Changes to a minibinder against the Mucilaginibacter Cna protein B-type domain protein

Target sequence: MRKYLPIFALLALLSKAAFCQEIIDTPIEHYIVYKDPKVIKVKINPPFAITGRVIGMNLENVQGVMVTNICTAETAKTDNNGIYHIHAAKGDTLAFVIPKYSNELRGIKPSRENLNIILIKRKADSFVNKSPGRDYSKALSDDNELYRILEKDAKLEGKWIY

Starting minibinder: MSDEELAKLMVYIIMLLHQIRNARAQLKALRASGDADEEAIFDVEQYLRLLKHKFKEAAAAARAEGYDDIDFLLVRFGLDDDDDFDLDDLDDDD

All structures here are models, and every effect on binding comes from a computed interface score rather than an experiment.

Mutant 1. The change p.Phe72Val, in the binder's third helix, left predicted affinity about the same. Phenylalanine had rested against the target's Arg122, Tyr136 and Ala139. In a shifted pose, valine kept Tyr136 and reached Leu140, so a smaller hydrophobic side chain apparently sufficed in this setting. The starting design was retained.

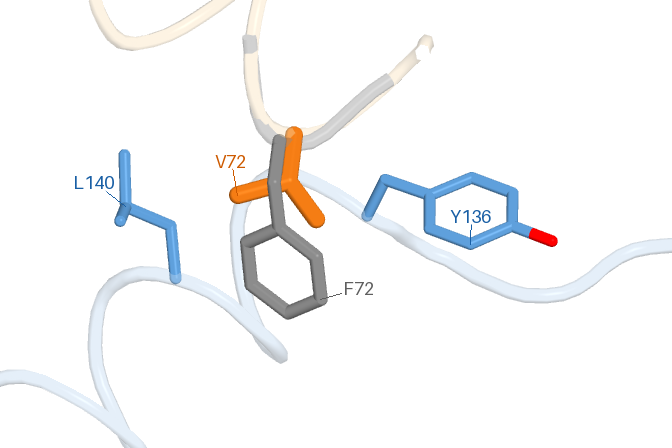
The change p.Phe72Val near target Tyr136 and Leu140, with the old binder laid onto the new pose (old side chain gray, new orange, target residues blue). Throughout, dashed lines are the polar contacts of just the one model drawn; a bond that most other predictions lack is treated as absent in the text.

Mutant 2. Together, p.Lys8Trp and p.Phe72Trp were predicted to be harmless but no help. In the first helix, Trp8 kept lysine's contact with target Met66 and added Thr75. Trp72 left Arg122 and Ala139 to lie against Ala124, Tyr136 and Leu140 and hydrogen-bond to Asp125. Binder Asp69 lost its salt bridge to Arg122, which may have offset the additions. Neither change was kept.

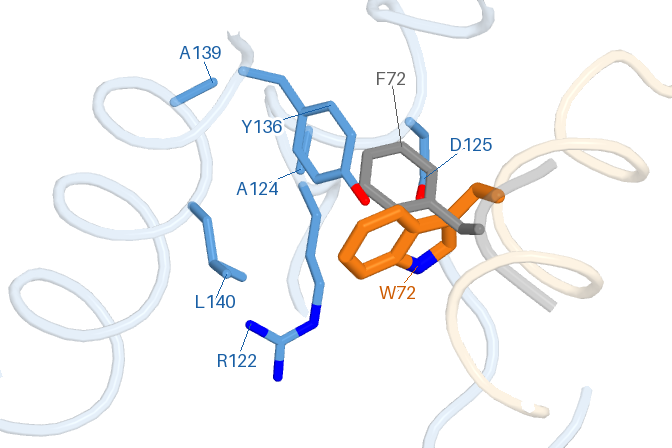
The change p.Phe72Trp with target Arg122, Ala124, Asp125, Tyr136, Ala139 and Leu140.

Mutant 3. The score barely moved with p.Ala40Met and p.Asp71Asn. In the second helix, Ala40 had only grazed target Tyr34, whereas methionine met Tyr31. Asn71 stayed against target Tyr136 and added a hydrogen bond to it, but binder Ile14 slipped off target Ile70. The starting design stood.

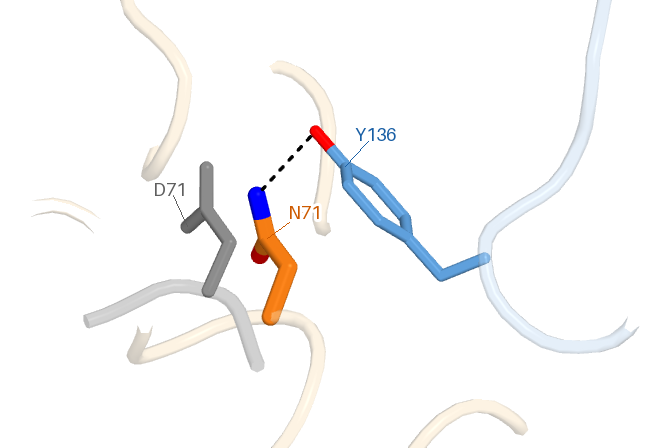
The change p.Asp71Asn beside target Tyr136.

Mutant 4. Combining p.Val11Ala and p.Arg76Ile brought a large predicted loss, and no reliable pose emerged. Val11 had sat on the target's strand residues Met66, Thr68 and Val97, while Arg76 had hydrogen-bonded to the backbone of Asn103. Alanine would cover less of that surface, and an isoleucine side chain cannot form the bond. Either could have been responsible.

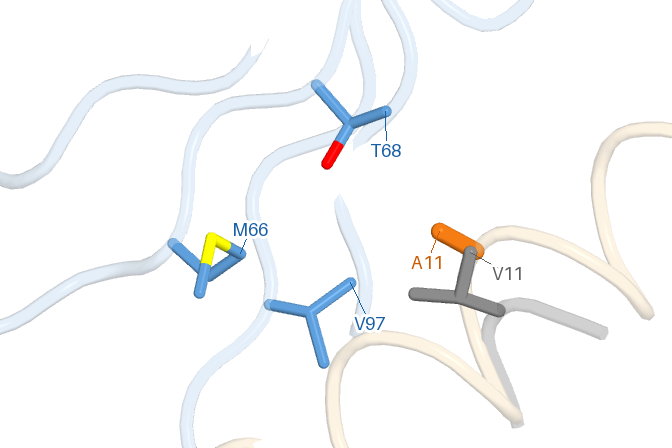
The change p.Val11Ala with target Met66, Thr68 and Val97.

Mutant 5. With p.His18Asn, predicted affinity increased. This first-helix histidine had touched target Cys20 and Ile70, and asparagine retained only Ile70. A smaller polar side chain may have let the helix settle better, though the contacts alone do not explain the gain. This became the best design so far.

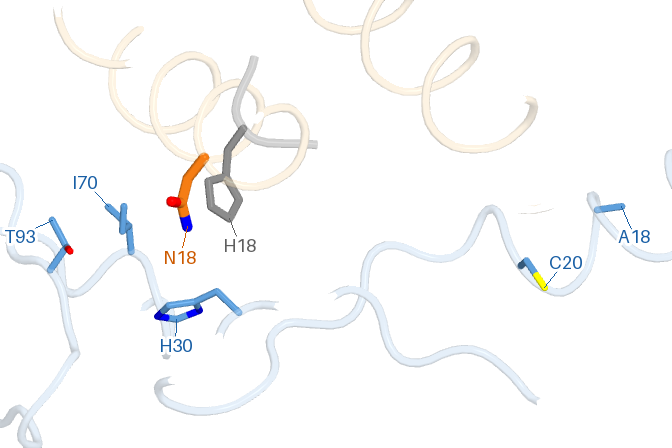
The change p.His18Asn among target Ala18, Cys20, His30, Ile70 and Thr93.

Mutant 6. Adding p.Leu50Met made essentially no difference to the score. Neither side chain at this second-helix position made lasting contact with the target, so a conservative hydrophobic swap probably had little to act on. It was not carried forward.

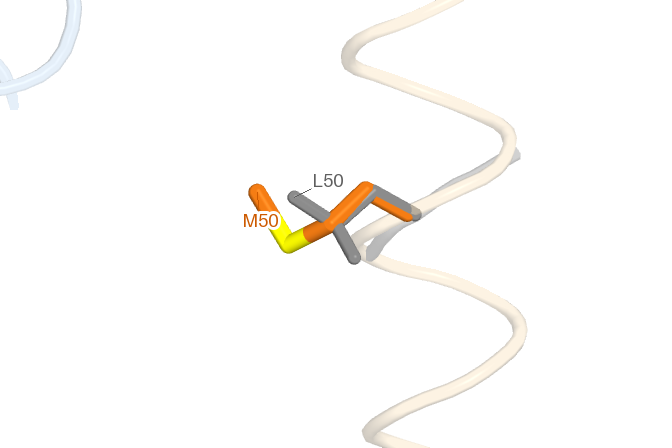
The change p.Leu50Met, with the old binder laid onto the new pose and no target residue close enough to draw.

Mutant 7. The pair p.Asn18Val and p.Asp43Val was predicted to diminish binding sharply. Val18 lost asparagine's contact with target Ile70, while Val43 reached target Ile7 from a previously unengaged position. The binder gained contacts with Phe19, but its Leu6, Val11 and Ile14 left Pro99, Met66 and Ala95, respectively. That trade suggests the first helix's seating mattered more than contacts near the target's N-terminus.

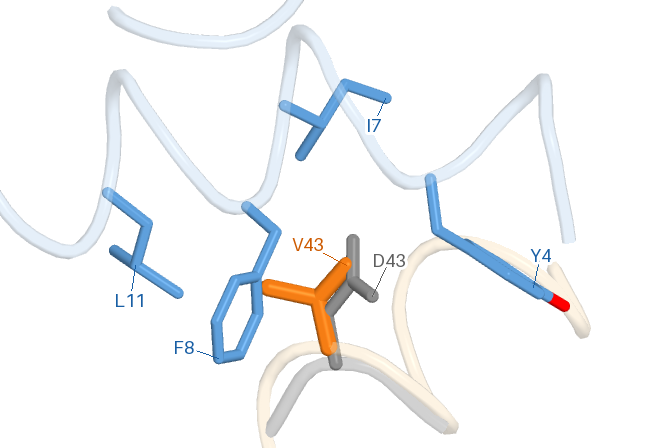
The change p.Asp43Val near target Tyr4, Ile7, Phe8 and Leu11, with the old binder laid onto the new pose.

Mutant 8. The design carrying p.Asp69Glu and p.Asp80Pro was superior by the score. In the third helix, Asp69 had hydrogen-bonded to target Asn103 and formed a salt bridge with Arg122. The longer glutamate kept the bridge, bonded to the Asn103 backbone and nestled against Ser102, Asn103 and Arg122. Binder Phe72 and Val75 also picked up contacts with Tyr136 and Ser137, respectively. Loop position 80 made no stable contact either way, although proline might have stiffened the loop. Both changes entered the best design so far.

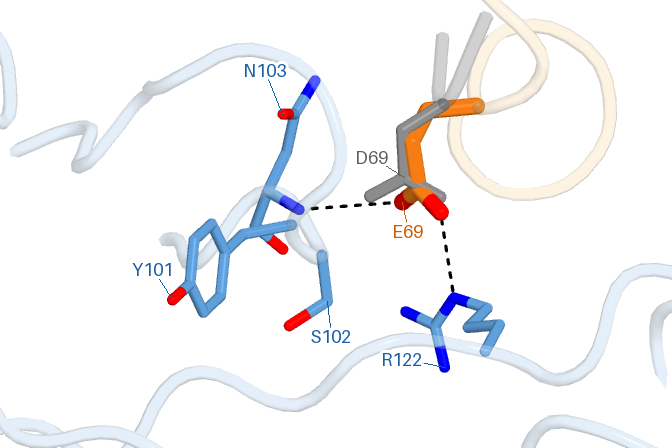
The change p.Asp69Glu with target Tyr101, Ser102, Asn103 and Arg122.

Mutant 9. Predicted affinity decreased with p.Glu39Gln and p.Phe72Val. Position 39 stayed clear of the target. Phe72 had by then filled a site lined by target Arg122, Phe127, Tyr136, Ala139 and Leu140, of which valine reached only Phe127. Binder Glu69 also lost its backbone bond to Asn103. Valine had been tolerated in mutant 1, so its cost, if it was the cause, depended on the surrounding design.

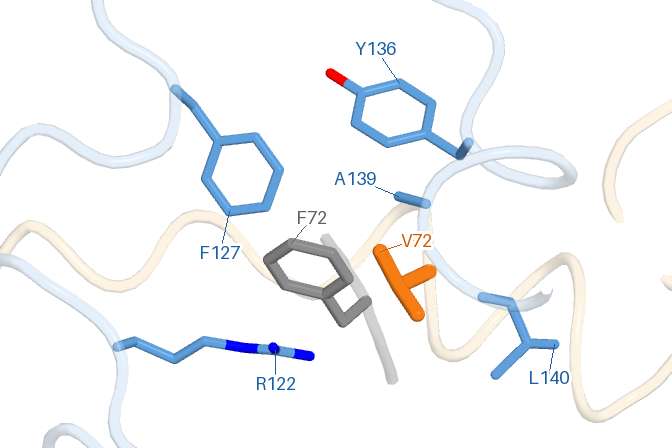
The change p.Phe72Val with target Arg122, Phe127, Tyr136, Ala139 and Leu140.

Mutant 10. A large predicted loss followed p.Asp3Glu and p.Phe72Asp. Near the start of the first helix, Asp3 had leaned on target Pro99, which glutamate scarcely reached. Asp72 formed a salt bridge with Arg122 and a hydrogen bond with Tyr136, but gave up Phe127, Ala139 and Leu140. The polar bonds probably could not repay placing a charge in a largely hydrophobic site, though the other change may have contributed.

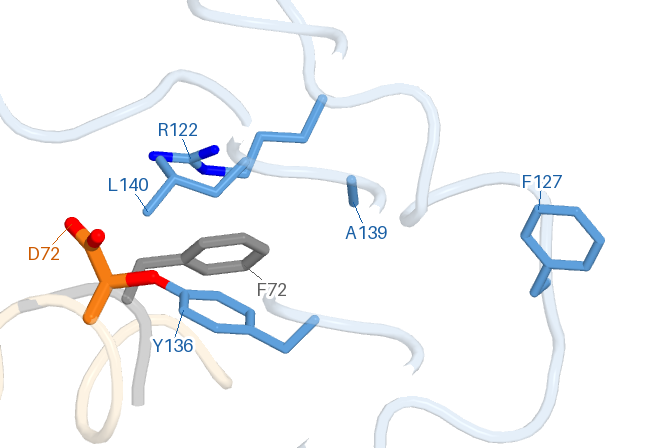
The change p.Phe72Asp with target Arg122, Phe127, Tyr136, Ala139 and Leu140.

Mutant 11. With p.Leu6Asn and p.Leu73Ala, the design was far inferior by the score. The binder adopted a different pose, in which Asn6 lacked leucine's contact with target Pro99 and Ala73 touched Tyr136. Leu73 had only brushed Asn103, so it may have served mainly to support the binder's own fold. The two effects could not be separated.

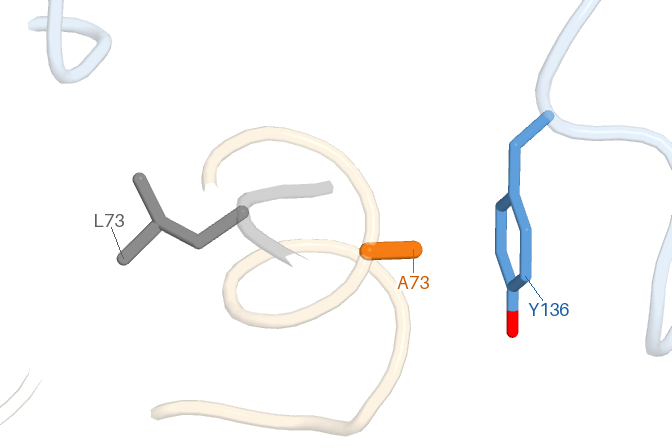
The change p.Leu73Ala near target Tyr136, with the old binder laid onto the new pose.

Mutant 12. Introducing p.Asn22Met and p.Glu39Trp gave neither a predicted gain nor a loss. In the first helix, Met22 lay against target Phe19 as asparagine had, and Trp39 was no more engaged than glutamate. The added hydrophobic bulk found no new partner and was not kept.

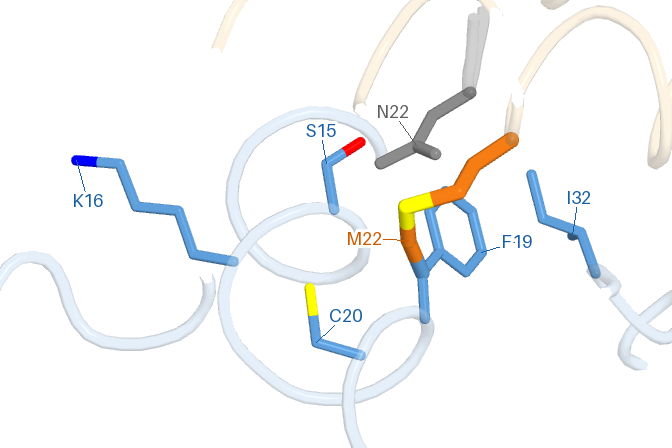
The change p.Asn22Met near target Ser15, Lys16, Phe19, Cys20 and Ile32.

Mutant 13. The changes p.Asp37Asn and p.Glu69Asp were predicted to be harmful. In a binder loop, Asn37 exchanged aspartate's salt bridge with target Lys35 for contact with Tyr31. Asp69 still bonded to Asn103 and Arg122 but lacked glutamate's close packing on them and on Ser102. This agreed with mutant 8 in suggesting that the longer acid fitted better, although neither mutant tested it alone.

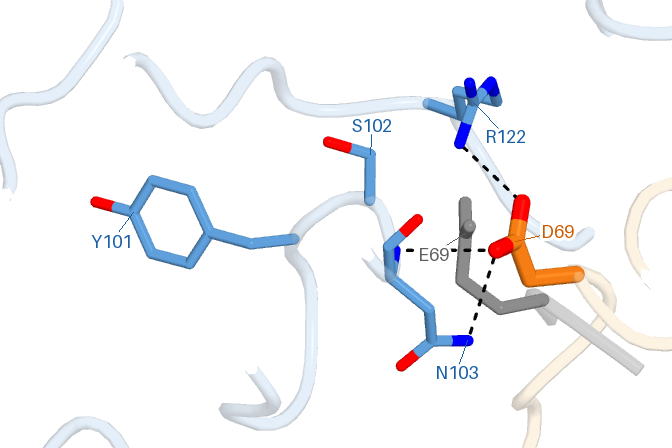
The change p.Glu69Asp with target Tyr101, Ser102, Asn103 and Arg122.

Mutant 14. Predicted affinity held roughly steady with p.Met10Ser and p.Gln26Met, both in the first helix. Met10 had covered target Val97 and Pro99, whereas serine barely reached Val97, and binder Val11 lost Met66. Met26 extended glutamine's contact with Tyr31 to Phe19, His30 and Tyr34. Gains at one end of the helix may have balanced losses at the other, and neither change was adopted.

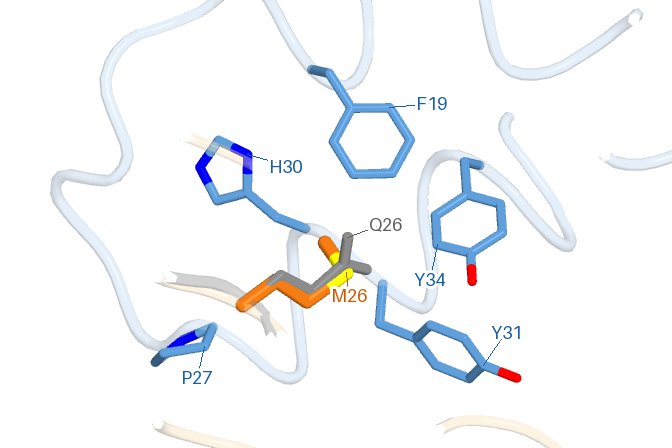
The change p.Gln26Met with target Phe19, Pro27, His30, Tyr31 and Tyr34, with the old binder laid onto the new pose.

Mutant 15. Pairing p.Asn22Met with p.Ala25Phe was predicted to be neutral. Met22 again preserved the contact with target Phe19. A turn further along the helix, Ala25 had skimmed Phe19, and phenylalanine merely skimmed Lys16 instead. The ring apparently had no pocket to fill, and the best design so far stayed unchanged.

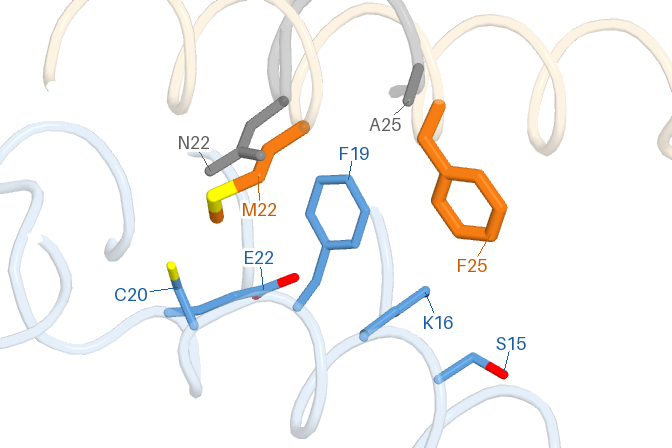
The changes p.Asn22Met and p.Ala25Phe near target Ser15, Lys16, Phe19, Cys20 and Glu22.

Mutant 16. Making p.Lys8Glu and p.Met10Gln was predicted to boost binding. Glu8 rested on target Met66 as lysine had, and the reversed charge may have suited the nearby Lys77. Gln10 gave up methionine's contact with Pro99 but kept Val97 and added a hydrogen bond to Asn103, a plausible use of a long side chain with a polar tip. Binder Arg76 also gained a bond to the Leu105 backbone. The credit was shared, and both changes joined the best design so far.

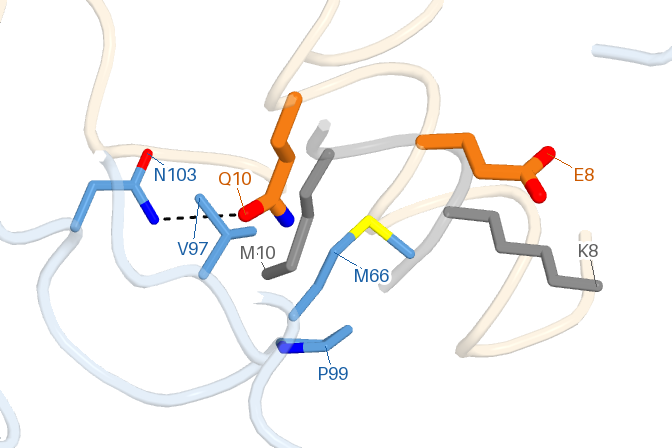
The changes p.Met10Gln and p.Lys8Glu with target Met66, Val97, Pro99 and Asn103.

Mutant 17. On its own, p.Phe72Tyr caused a steep decrease in predicted affinity. Tyrosine hydrogen-bonded to target Arg122 and Asp143 but lost phenylalanine's contacts with Phe127 and Tyr136. Binder Glu69 also lost its packing on Ser102 and Asn103 and its backbone bond. Satisfying the added hydroxyl seems to have pulled the ring and its helix out of position.

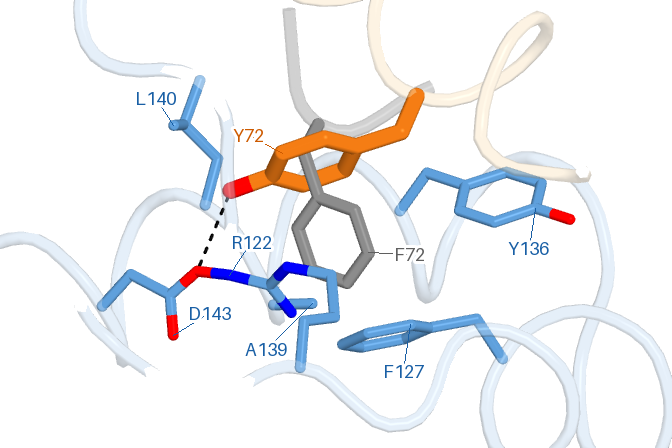
The change p.Phe72Tyr with target Arg122, Phe127, Tyr136, Ala139, Leu140 and Asp143.

Mutant 18. The single change p.Ala7Trp was predicted to be very harmful, leaving no trustworthy pose. Ala7 had fitted against target Met66 and Pro99, where the first helix lay close to the surface. There was probably no room for an indole ring.

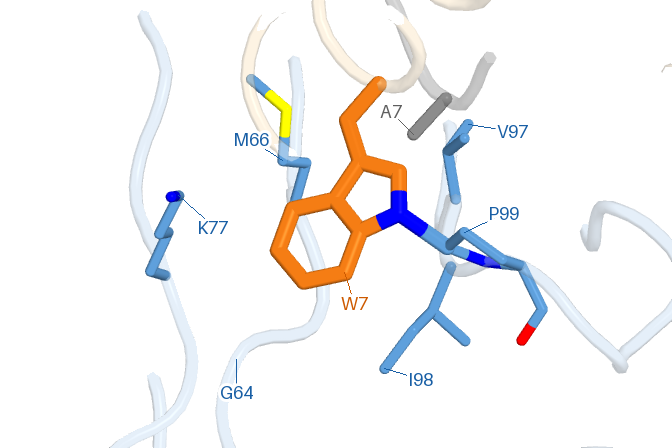
The change p.Ala7Trp with target Gly64, Met66, Lys77, Val97, Ile98 and Pro99.

The overall best was mutant 16, which carried p.Lys8Glu, p.Met10Gln, p.His18Asn, p.Asp69Glu and p.Asp80Pro. It was far superior to the starting design by the score, and its interface was modelled with confidence.

Final sequence: MSDEELAELQVYIIMLLNQIRNARAQLKALRASGDADEEAIFDVEQYLRLLKHKFKEAAAAARAEGYDEIDFLLVRFGLPDDDDFDLDDLDDDD

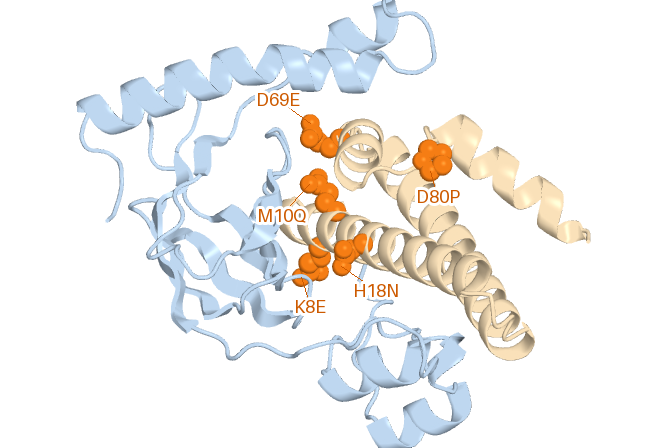
The whole final complex, with the target pale blue, the binder pale orange and side chains that differ from the start as orange spheres.

The predictions favored a first helix seated closely on the target's Met66, Thr68, Ile70, Ala95, Val97, Pro99 and Leu105. That meant a small residue at binder position 7 and hydrophobic ones at 6, 11, 14 and 15. At the edges, the preferred design had Glu4 paired with target Lys77, glutamate at 8, glutamine at 10 bonding to Asn103, and asparagine rather than histidine at 18.

On the third helix, they favored glutamate at 69, reaching both target Arg122 and the Asn103 backbone, and phenylalanine at 72, filling the site around Phe127, Tyr136, Ala139 and Leu140. Binder Val75, Arg76 and Phe77 completed that face.

The clearest things to avoid were tryptophan at 7 and tyrosine at 72. Paired changes also argued against a charge at 72, valine at 18, and trimming or replacing Leu6, Val11, Leu73 and Arg76. Extra hydrophobic bulk aimed at the target's Phe19 to Tyr34 stretch brought no net predicted gain, and new polar bonds were a poor trade when they displaced existing packing.